Reading a series of replacements in a minibinder against FliT

The target was the flagellar protein FliT from Larsenimonas rhizosphaerae.

Target sequence: MNDVEKSYQALVRITNSVLDAADNEDMERLAALRTQHDDAIQAVKAADEAAGTDAEFPDKARVLAFLIAKNEQIAVLLNQNKDHLTRESTRQQQQGKAQKAYLSQSI

Starting binder, 81 residues: DEKKLEKLKDYFLEILAILVFIGSKENGITDEDAAKIAKKLLKKTVGSDESEEHIDEKVDKVFEKNKKKFEEERAKKKKKK

This is the structural model for those sequences.
Amino acid sequence: MNDVEKSYQALVRITNSVLDAADNEDMERLAALRTQHDDAIQAVKAADEAAGTDAEFPDKARVLAFLIAKNEQIAVLLNQNKDHLTRESTRQQQQGKAQKAYLSQSI
Amino acid sequence: DEKKLEKLKDYFLEILAILVFIGSKENGITDEDAAKIAKKLLKKTVGSDESEEHIDEKVDKVFEKNKKKFEEERAKKKKKK
Repeated sequence: MNDVEKSYQALVRITNSVLDAADNEDMERLAALRTQHDDAIQAVKAADEAAGTDAEFPDKARVLAFLIAKNEQIAVLLNQNKDHLTRESTRQQQQGKAQKAYLSQSI
Repeated sequence: DEKKLEKLKDYFLEILAILVFIGSKENGITDEDAAKIAKKLLKKTVGSDESEEHIDEKVDKVFEKNKKKFEEERAKKKKKK
């Protein structure tokens, strides 16, 4: 595995750890993981700059899409800390509404 | 702590813009089009919690900083070769 692939795999691992901490609302762990995440981001940027477009990384587009999606999920969770509970309640209300319509036809 | 949460949110919004910038280089998308993509993505993420002008400025700063650094590093490599 070349240096570019290694840097992206490390970023994937730390991104998954950050997402897990965000999902559990573990602010202390998030703060600690942010430093590692920033280091991984800087390593990715340095590796891309050093290799340019000539690096053999056939999965790069797929890994970038994964990283964008996961970091979006992290940002959503952080933006919606209070709204996480509100979104859960709204989802239950929408499910209940659909169940009521279905049950009314069955009963 | 709301202040810590705000700083973490700002960090990951910046990271999201950086990843879009990197992806633009991979896919041959212009910096201008990539910035539009990043602005749309960040606005979707924060909704109405932040002004669109603030998000636009954040993305523009991230792209300008990374573009400048990217060009400097390529110039250094050409000089060393």

Nothing here was tested at the bench: all structures and effects on binding are computed predictions.

1. The first mutant changed binder isoleucine 15 to proline and threonine 45 to alanine. Ile15, in the first helix, lay against the target's His37 and Ile41; Thr45, in the second, touched target Ala75 and Val76 and made a backbone hydrogen bond to Asn79. So, this mutant versus the starting design: they were predicted to bind about the same, and the start remained the running best. Pro15 kept the old partners, while Ala45 kept only Ala75. Proline usually strains a helix, but new contacts from binder Ile18 to target Ile41 and Lys45 may have offset any cost.

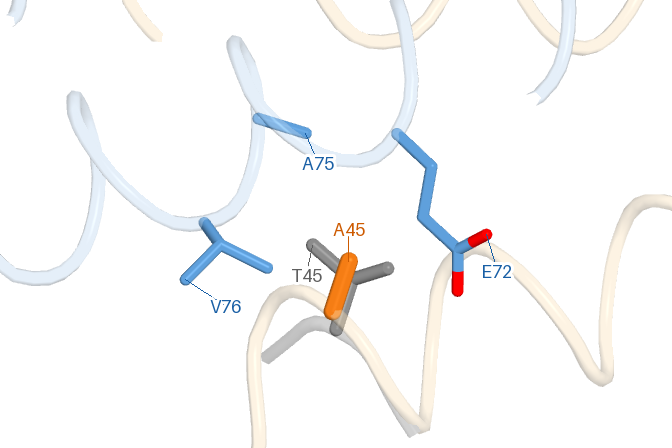
Threonine 45 to alanine near target Glu72, Ala75 and Val76, with the old side chain gray, the new one orange and target residues blue. Dashes in these pictures mark polar contacts in a single prediction; only those that persist from model to model count as bonds in the text.

2. Binder lysine 9, in the first helix, was changed to glutamate. It had touched and hydrogen-bonded to the target's Asn79. For this mutant, the predicted strength of binding shrank, and it was dropped. Glu9 kept the hydrogen bond and even added a salt bridge to target Lys82, although binder Asp49 lost its own bond to Asn79. Perhaps an extra acid disturbed that polar cluster, but the contacts gave no clear explanation.

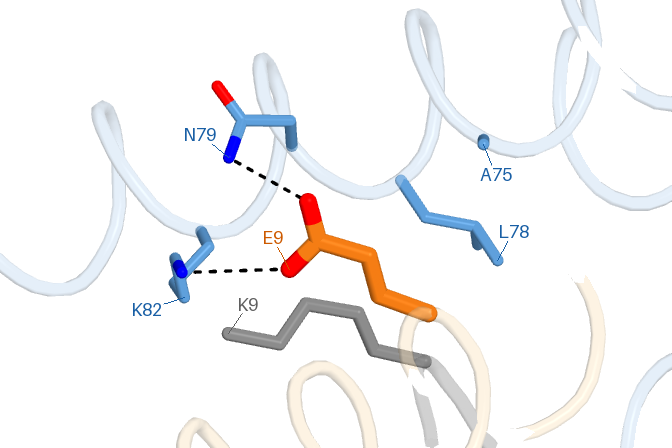
Lysine 9 to glutamate, with target Ala75, Leu78, Asn79 and Lys82.

3. Binder lysine 69 to alanine replaced a third-helix residue that sat near the target's Lys45, another positive charge. With this replacement introduced, predicted binding stayed about the same, so the running best stood. Ala69 only grazed target Glu49. Removing a repulsion might have helped, but flexible surface lysines can often avoid each other, so there was probably little to gain.

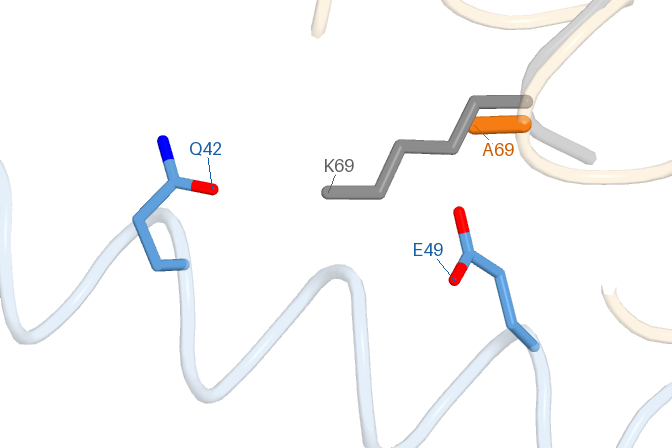
Lysine 69 to alanine, with target Gln42 and Glu49.

4. Next door, binder phenylalanine 70 was changed to leucine. Its ring had rested against the target's Glu49. So, the Leu70 mutant versus the running best: their modelled binding was about equal, and the replacement was not kept. Leucine hardly reached Glu49, which suggested that the ring's contact with this charged side chain had been worth little.

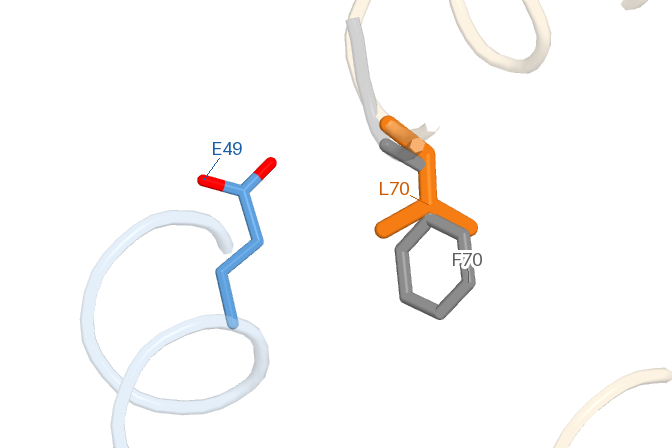
Phenylalanine 70 to leucine, with target Glu49.

5. This mutant combined binder leucine 5 to phenylalanine with isoleucine 15 to valine. Leu5, early in the first helix, touched the target's Met27 and Leu78, and Ile15 touched its His37 and Ile41. The predicted strength of binding persisted, leaving the running best unchanged. Phe5 extended its reach to target Asn81, Lys82 and Leu85, and Val15 added Asn71. Much of that extra surface was polar, which may be why broader contact brought no net gain.

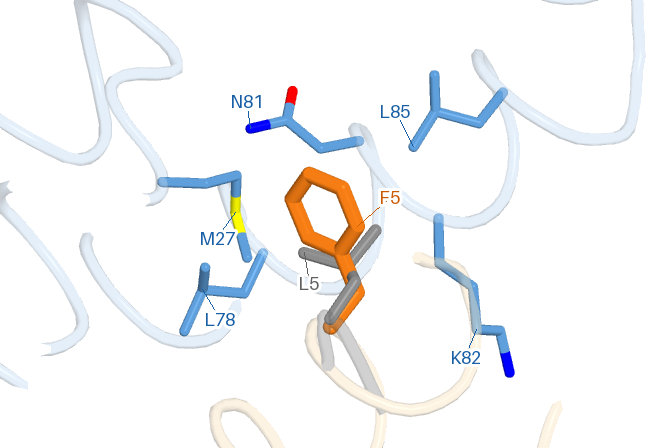
Leucine 5 to phenylalanine, with target Met27, Leu78, Asn81, Lys82 and Leu85.

6. Binder phenylalanine 12 to tyrosine came with lysine 77 to arginine. Phe12 sat among the target's Val18, His37, Ile74 and Leu78; Lys77, in the third helix, touched target Ala50 and hydrogen-bonded to the backbone of Glu49 and Ala50. With both introduced, predicted binding weakened, and the pair was discarded. Tyr12 formed a hydrogen bond to His37 while binder Tyr11 lost its own, and Arg77 kept only the backbone bonds. A hydroxyl in a mostly hydrophobic pocket, competing for the histidine, was a plausible cause, though neither replacement was tried alone.

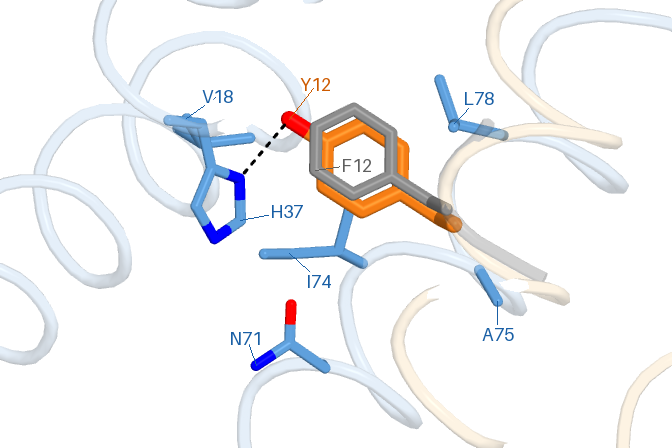
Phenylalanine 12 to tyrosine, with target Val18, His37, Asn71, Ile74, Ala75 and Leu78.

7. Binder leucine 5 to valine was paired with asparagine 66 to methionine. Leu5 touched the target's Met27 and Leu78, while Asn66, in the third helix, hydrogen-bonded to target Lys45. So, this mutant versus the running best: the mutant was predicted to bind tighter, and it became the new running best. Val5 now touched target Lys82, binder Leu8 picked up Leu78, and Met66 lay against Lys45. The smaller valine may have let the helix settle, or methionine may have suited the lysine's hydrocarbon stem; their shares could not be separated.

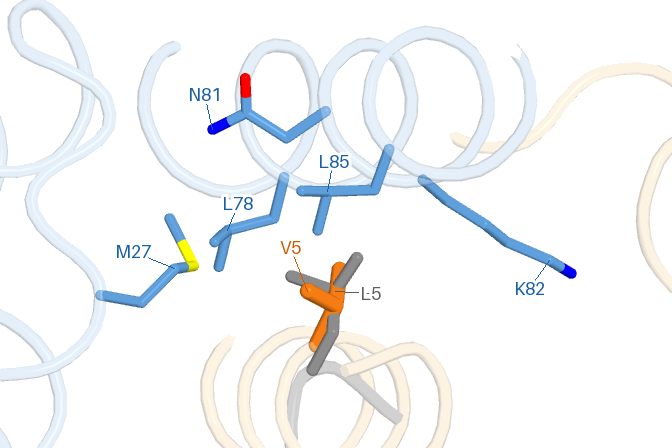
Leucine 5 to valine, with target Met27, Leu78, Asn81, Lys82 and Leu85.

8. Binder leucine 19 was changed to isoleucine. From the first helix, it had nestled against the target's Leu67, Ile68 and Asn71. For this mutant, the predicted strength of binding shrank sharply, and leucine stayed. Ile19 still met Leu67 and Ile68 but lost Asn71. Isoleucine is equally large and hydrophobic but branches closer to the backbone, so this site probably depended on exact shape.

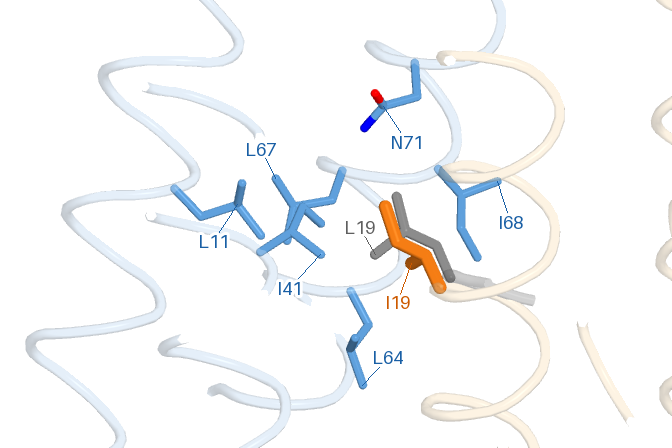
Leucine 19 to isoleucine, with target Leu11, Ile41, Leu64, Leu67, Ile68 and Asn71.

9. The replacements here were binder leucine 13 to glutamate and lysine 77 to glutamate. In the running best, Leu13 only brushed the target's Ala75, and Lys77 skimmed the target stretch from Glu49 to Gly52. Once they were introduced, modelled binding weakened, so neither was kept. Glu13 found no lasting partner, Glu77 sat near target Asp54, and binder Leu16 and Leu41 both lost target Glu72. Repulsion from an acidic surface could have contributed, as could the disturbed packing.

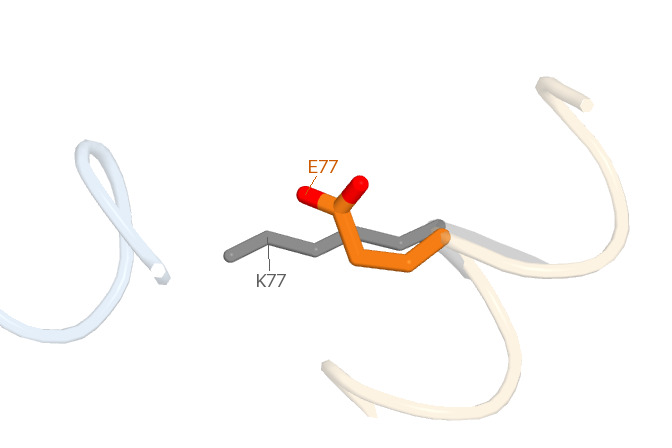
Lysine 77 to glutamate, with the old binder laid onto the new pose and no target residue close enough to draw.

10. Binder aspartate 49, in the loop after the second helix, was changed to histidine. It had hydrogen-bonded to the target's Asn79 while sitting near the similarly charged Asp83. So, the His49 mutant versus the running best: the mutant was predicted to bind more weakly and was set aside. Histidine touched Asn79 without the hydrogen bond, and the salt bridge from binder Lys44 to target Glu72 disappeared. The bulkier ring may have shifted the neighboring helix, outweighing any relief of repulsion.

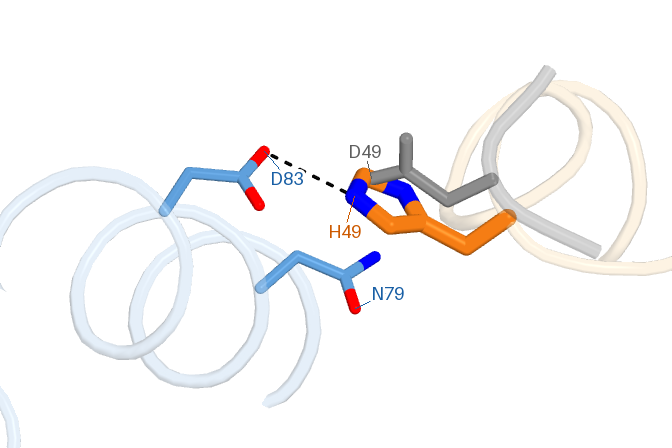
Aspartate 49 to histidine, with target Asn79 and Asp83.

11. Binder leucine 8 to valine shortened a first-helix side chain that touched the target's Leu30, Arg34 and Leu78. For this mutant, the expected strength of binding fell, and the running best held. Val8 kept both leucines but no longer reached Arg34. Leucine's extra length was probably needed to span this patch.

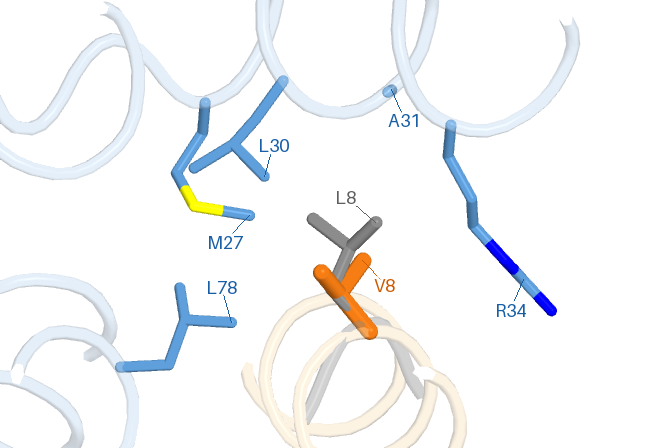
Leucine 8 to valine, with target Met27, Leu30, Ala31, Arg34 and Leu78.

12. Binder isoleucine 15 to threonine and leucine 16 to threonine were made together. Ile15 touched the target's His37 and Ile41, and Leu16 its Ile68, Asn71 and Glu72. With both in place, predicted binding weakened, and they were not carried forward. Each threonine hydrogen-bonded to Asn71, but Thr16 lost the leucine's packing and binder Leu19 lost Asn71. The new bonds apparently did not repay the lost hydrophobic contact. Position 15 had accepted proline and valine in other pairs, so polarity there or the loss of Leu16 seemed the likelier cause.

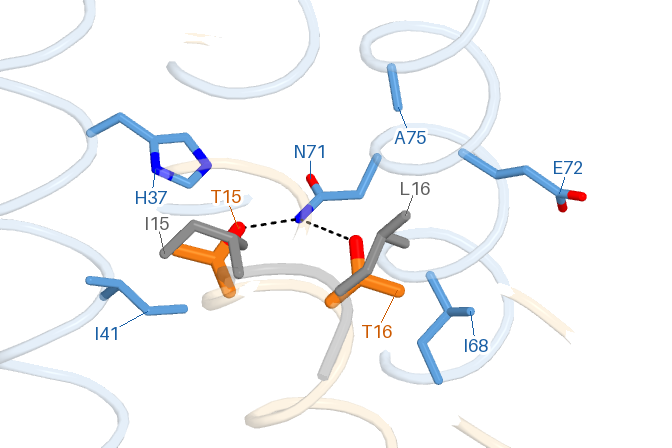
Isoleucine 15 to threonine and leucine 16 to threonine, with target His37, Ile41, Ile68, Asn71, Glu72 and Ala75.

13. This mutant took binder threonine 45 to aspartate and glutamate 73 to asparagine. Thr45 rested on the target's Ala75 and Val76, and Glu73, in the third helix, lay against the likewise acidic target Glu49. So, this mutant versus the running best: its predicted binding was far weaker, and it was dropped. Asn73 still touched Glu49, whereas Asp45 lost Ala75 and put a negative charge beside target Glu72. Since alanine had been tolerated at 45, that charge was the main suspect, though the pairing left it unproven.

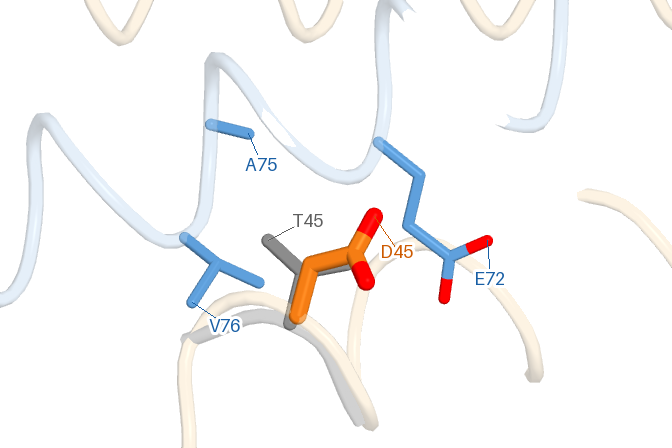
Threonine 45 to aspartate, with target Glu72, Ala75 and Val76.

14. Late in the first helix, binder isoleucine 22 to leucine accompanied glutamate 26 to valine. Ile22 touched the target's Leu64, and Glu26 formed a salt bridge with target Lys60. For this mutant, the predicted strength of binding grew, making it the running best. Leu22 added target Asp48, as did binder Phe70, while Val26 lay against Lys60 and Ala61. Closer packing may have been worth more than the salt bridge, but the credit belonged to the pair.

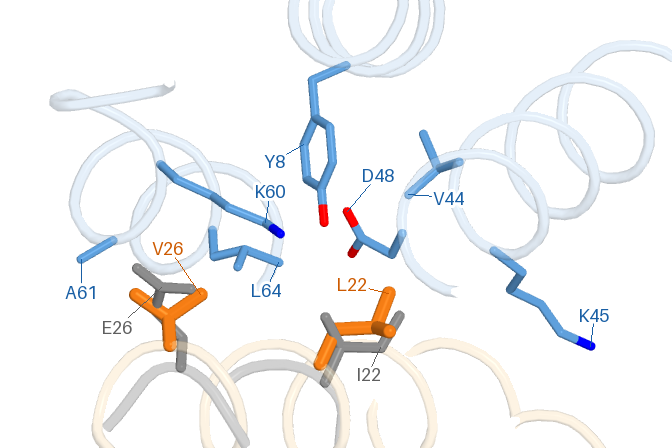
Isoleucine 22 to leucine and glutamate 26 to valine, with target Tyr8, Val44, Lys45, Asp48, Lys60, Ala61 and Leu64.

15. Binder aspartate 1 was changed to serine. At the tip of the chain, it had made only glancing contact with the target's Leu85. With serine introduced, predicted binding improved, and this mutant took over as the running best. Ser1 had no consistent contact with the target, and no new interaction appeared elsewhere, so the contacts did not explain the gain.

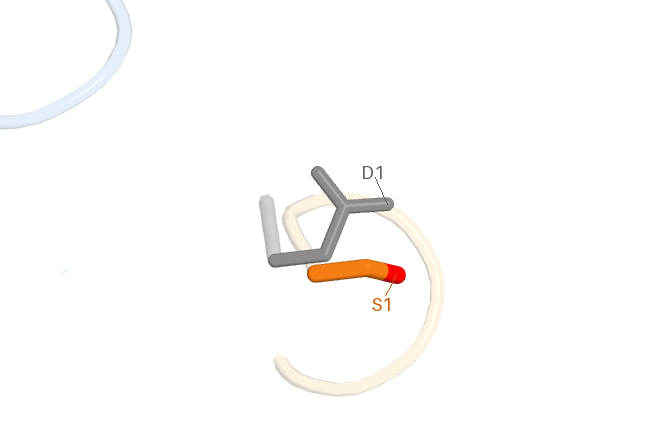
Aspartate 1 to serine, with no target residue close enough to draw.

16. Binder lysine 9 to leucine replaced a side chain that hydrogen-bonded to the target's Asn79 and sat near its positive Lys82. So, the Leu9 mutant versus the running best: they were expected to bind about equally, and lysine stayed. Leu9 touched target Ala75, Leu78, Asn79 and Lys82, so packing plausibly made up for the hydrogen bond. This also suggested that glutamate's earlier cost came from adding an acid rather than from losing lysine.

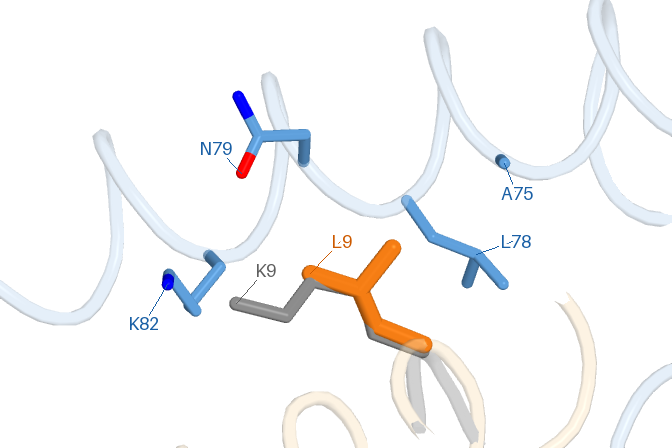
Lysine 9 to leucine, with target Ala75, Leu78, Asn79 and Lys82.

17. Binder lysine 9 to leucine was then combined with glycine 23 to leucine. Lys9 bonded to the target's Asn79 as before, and Gly23, in the first helix, scarcely met target Leu64. For this mutant, the predicted strength of binding persisted, and neither replacement was adopted. Leu9 repeated its contacts, while Leu23 reached target Ala61, Leu64 and Ile68. Given that Leu9 alone was neutral, there seemed to be room at 23 but little reward for filling it.

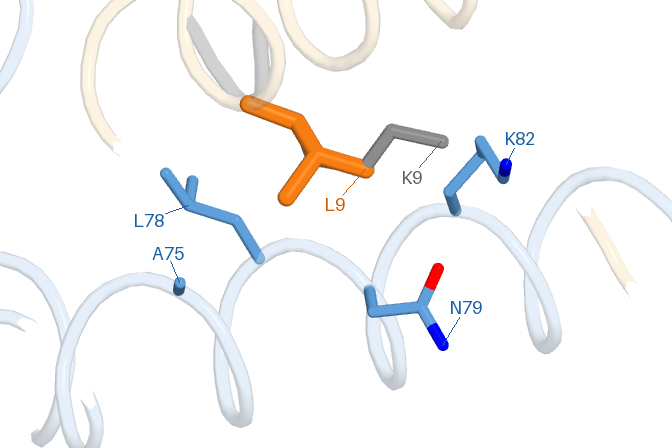
Lysine 9 to leucine as it sat in the double mutant, with target Ala75, Leu78, Asn79 and Lys82.

The overall best was mutant 15, carrying aspartate 1 to serine, leucine 5 to valine, isoleucine 22 to leucine, glutamate 26 to valine and asparagine 66 to methionine. It was predicted to bind far better than the start, with a confidently modelled interface.

Final sequence: SEKKVEKLKDYFLEILAILVFLGSKVNGITDEDAAKIAKKLLKKTVGSDESEEHIDEKVDKVFEKMKKKFEEERAKKKKKK

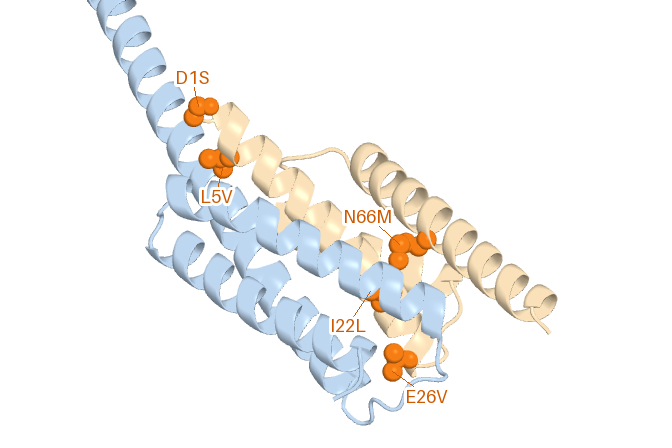
The whole final complex, with the target pale blue, the binder pale orange and side chains that differ from the start as orange spheres.

For this target, the predictions favored a well-fitted hydrophobic face on the binder's first helix. The clearest preferences were leucine at 19, against target Leu67, Ile68 and Asn71, and leucine at 8, spanning target Leu30, Arg34 and Leu78. Paired replacements also pointed to phenylalanine at 12 and nonpolar side chains at 15 and 16, while binder Tyr11 hydrogen-bonded to target His37. Around that core, the predictions favored Val5 with Met66, Leu22 with Val26, serine at 1, aspartate at 49 beside target Asn79, and probably a small uncharged residue at 45.

They disfavored early-branching side chains at binder positions 8 and 19 and glutamate at 9. With less certainty, they also argued against hydroxyls in the core and new acids near target Glu72 or Asp54. Binder positions 23, 69 and 70 tolerated the replacements tried, and extra contacts alone were no guarantee of tighter predicted binding.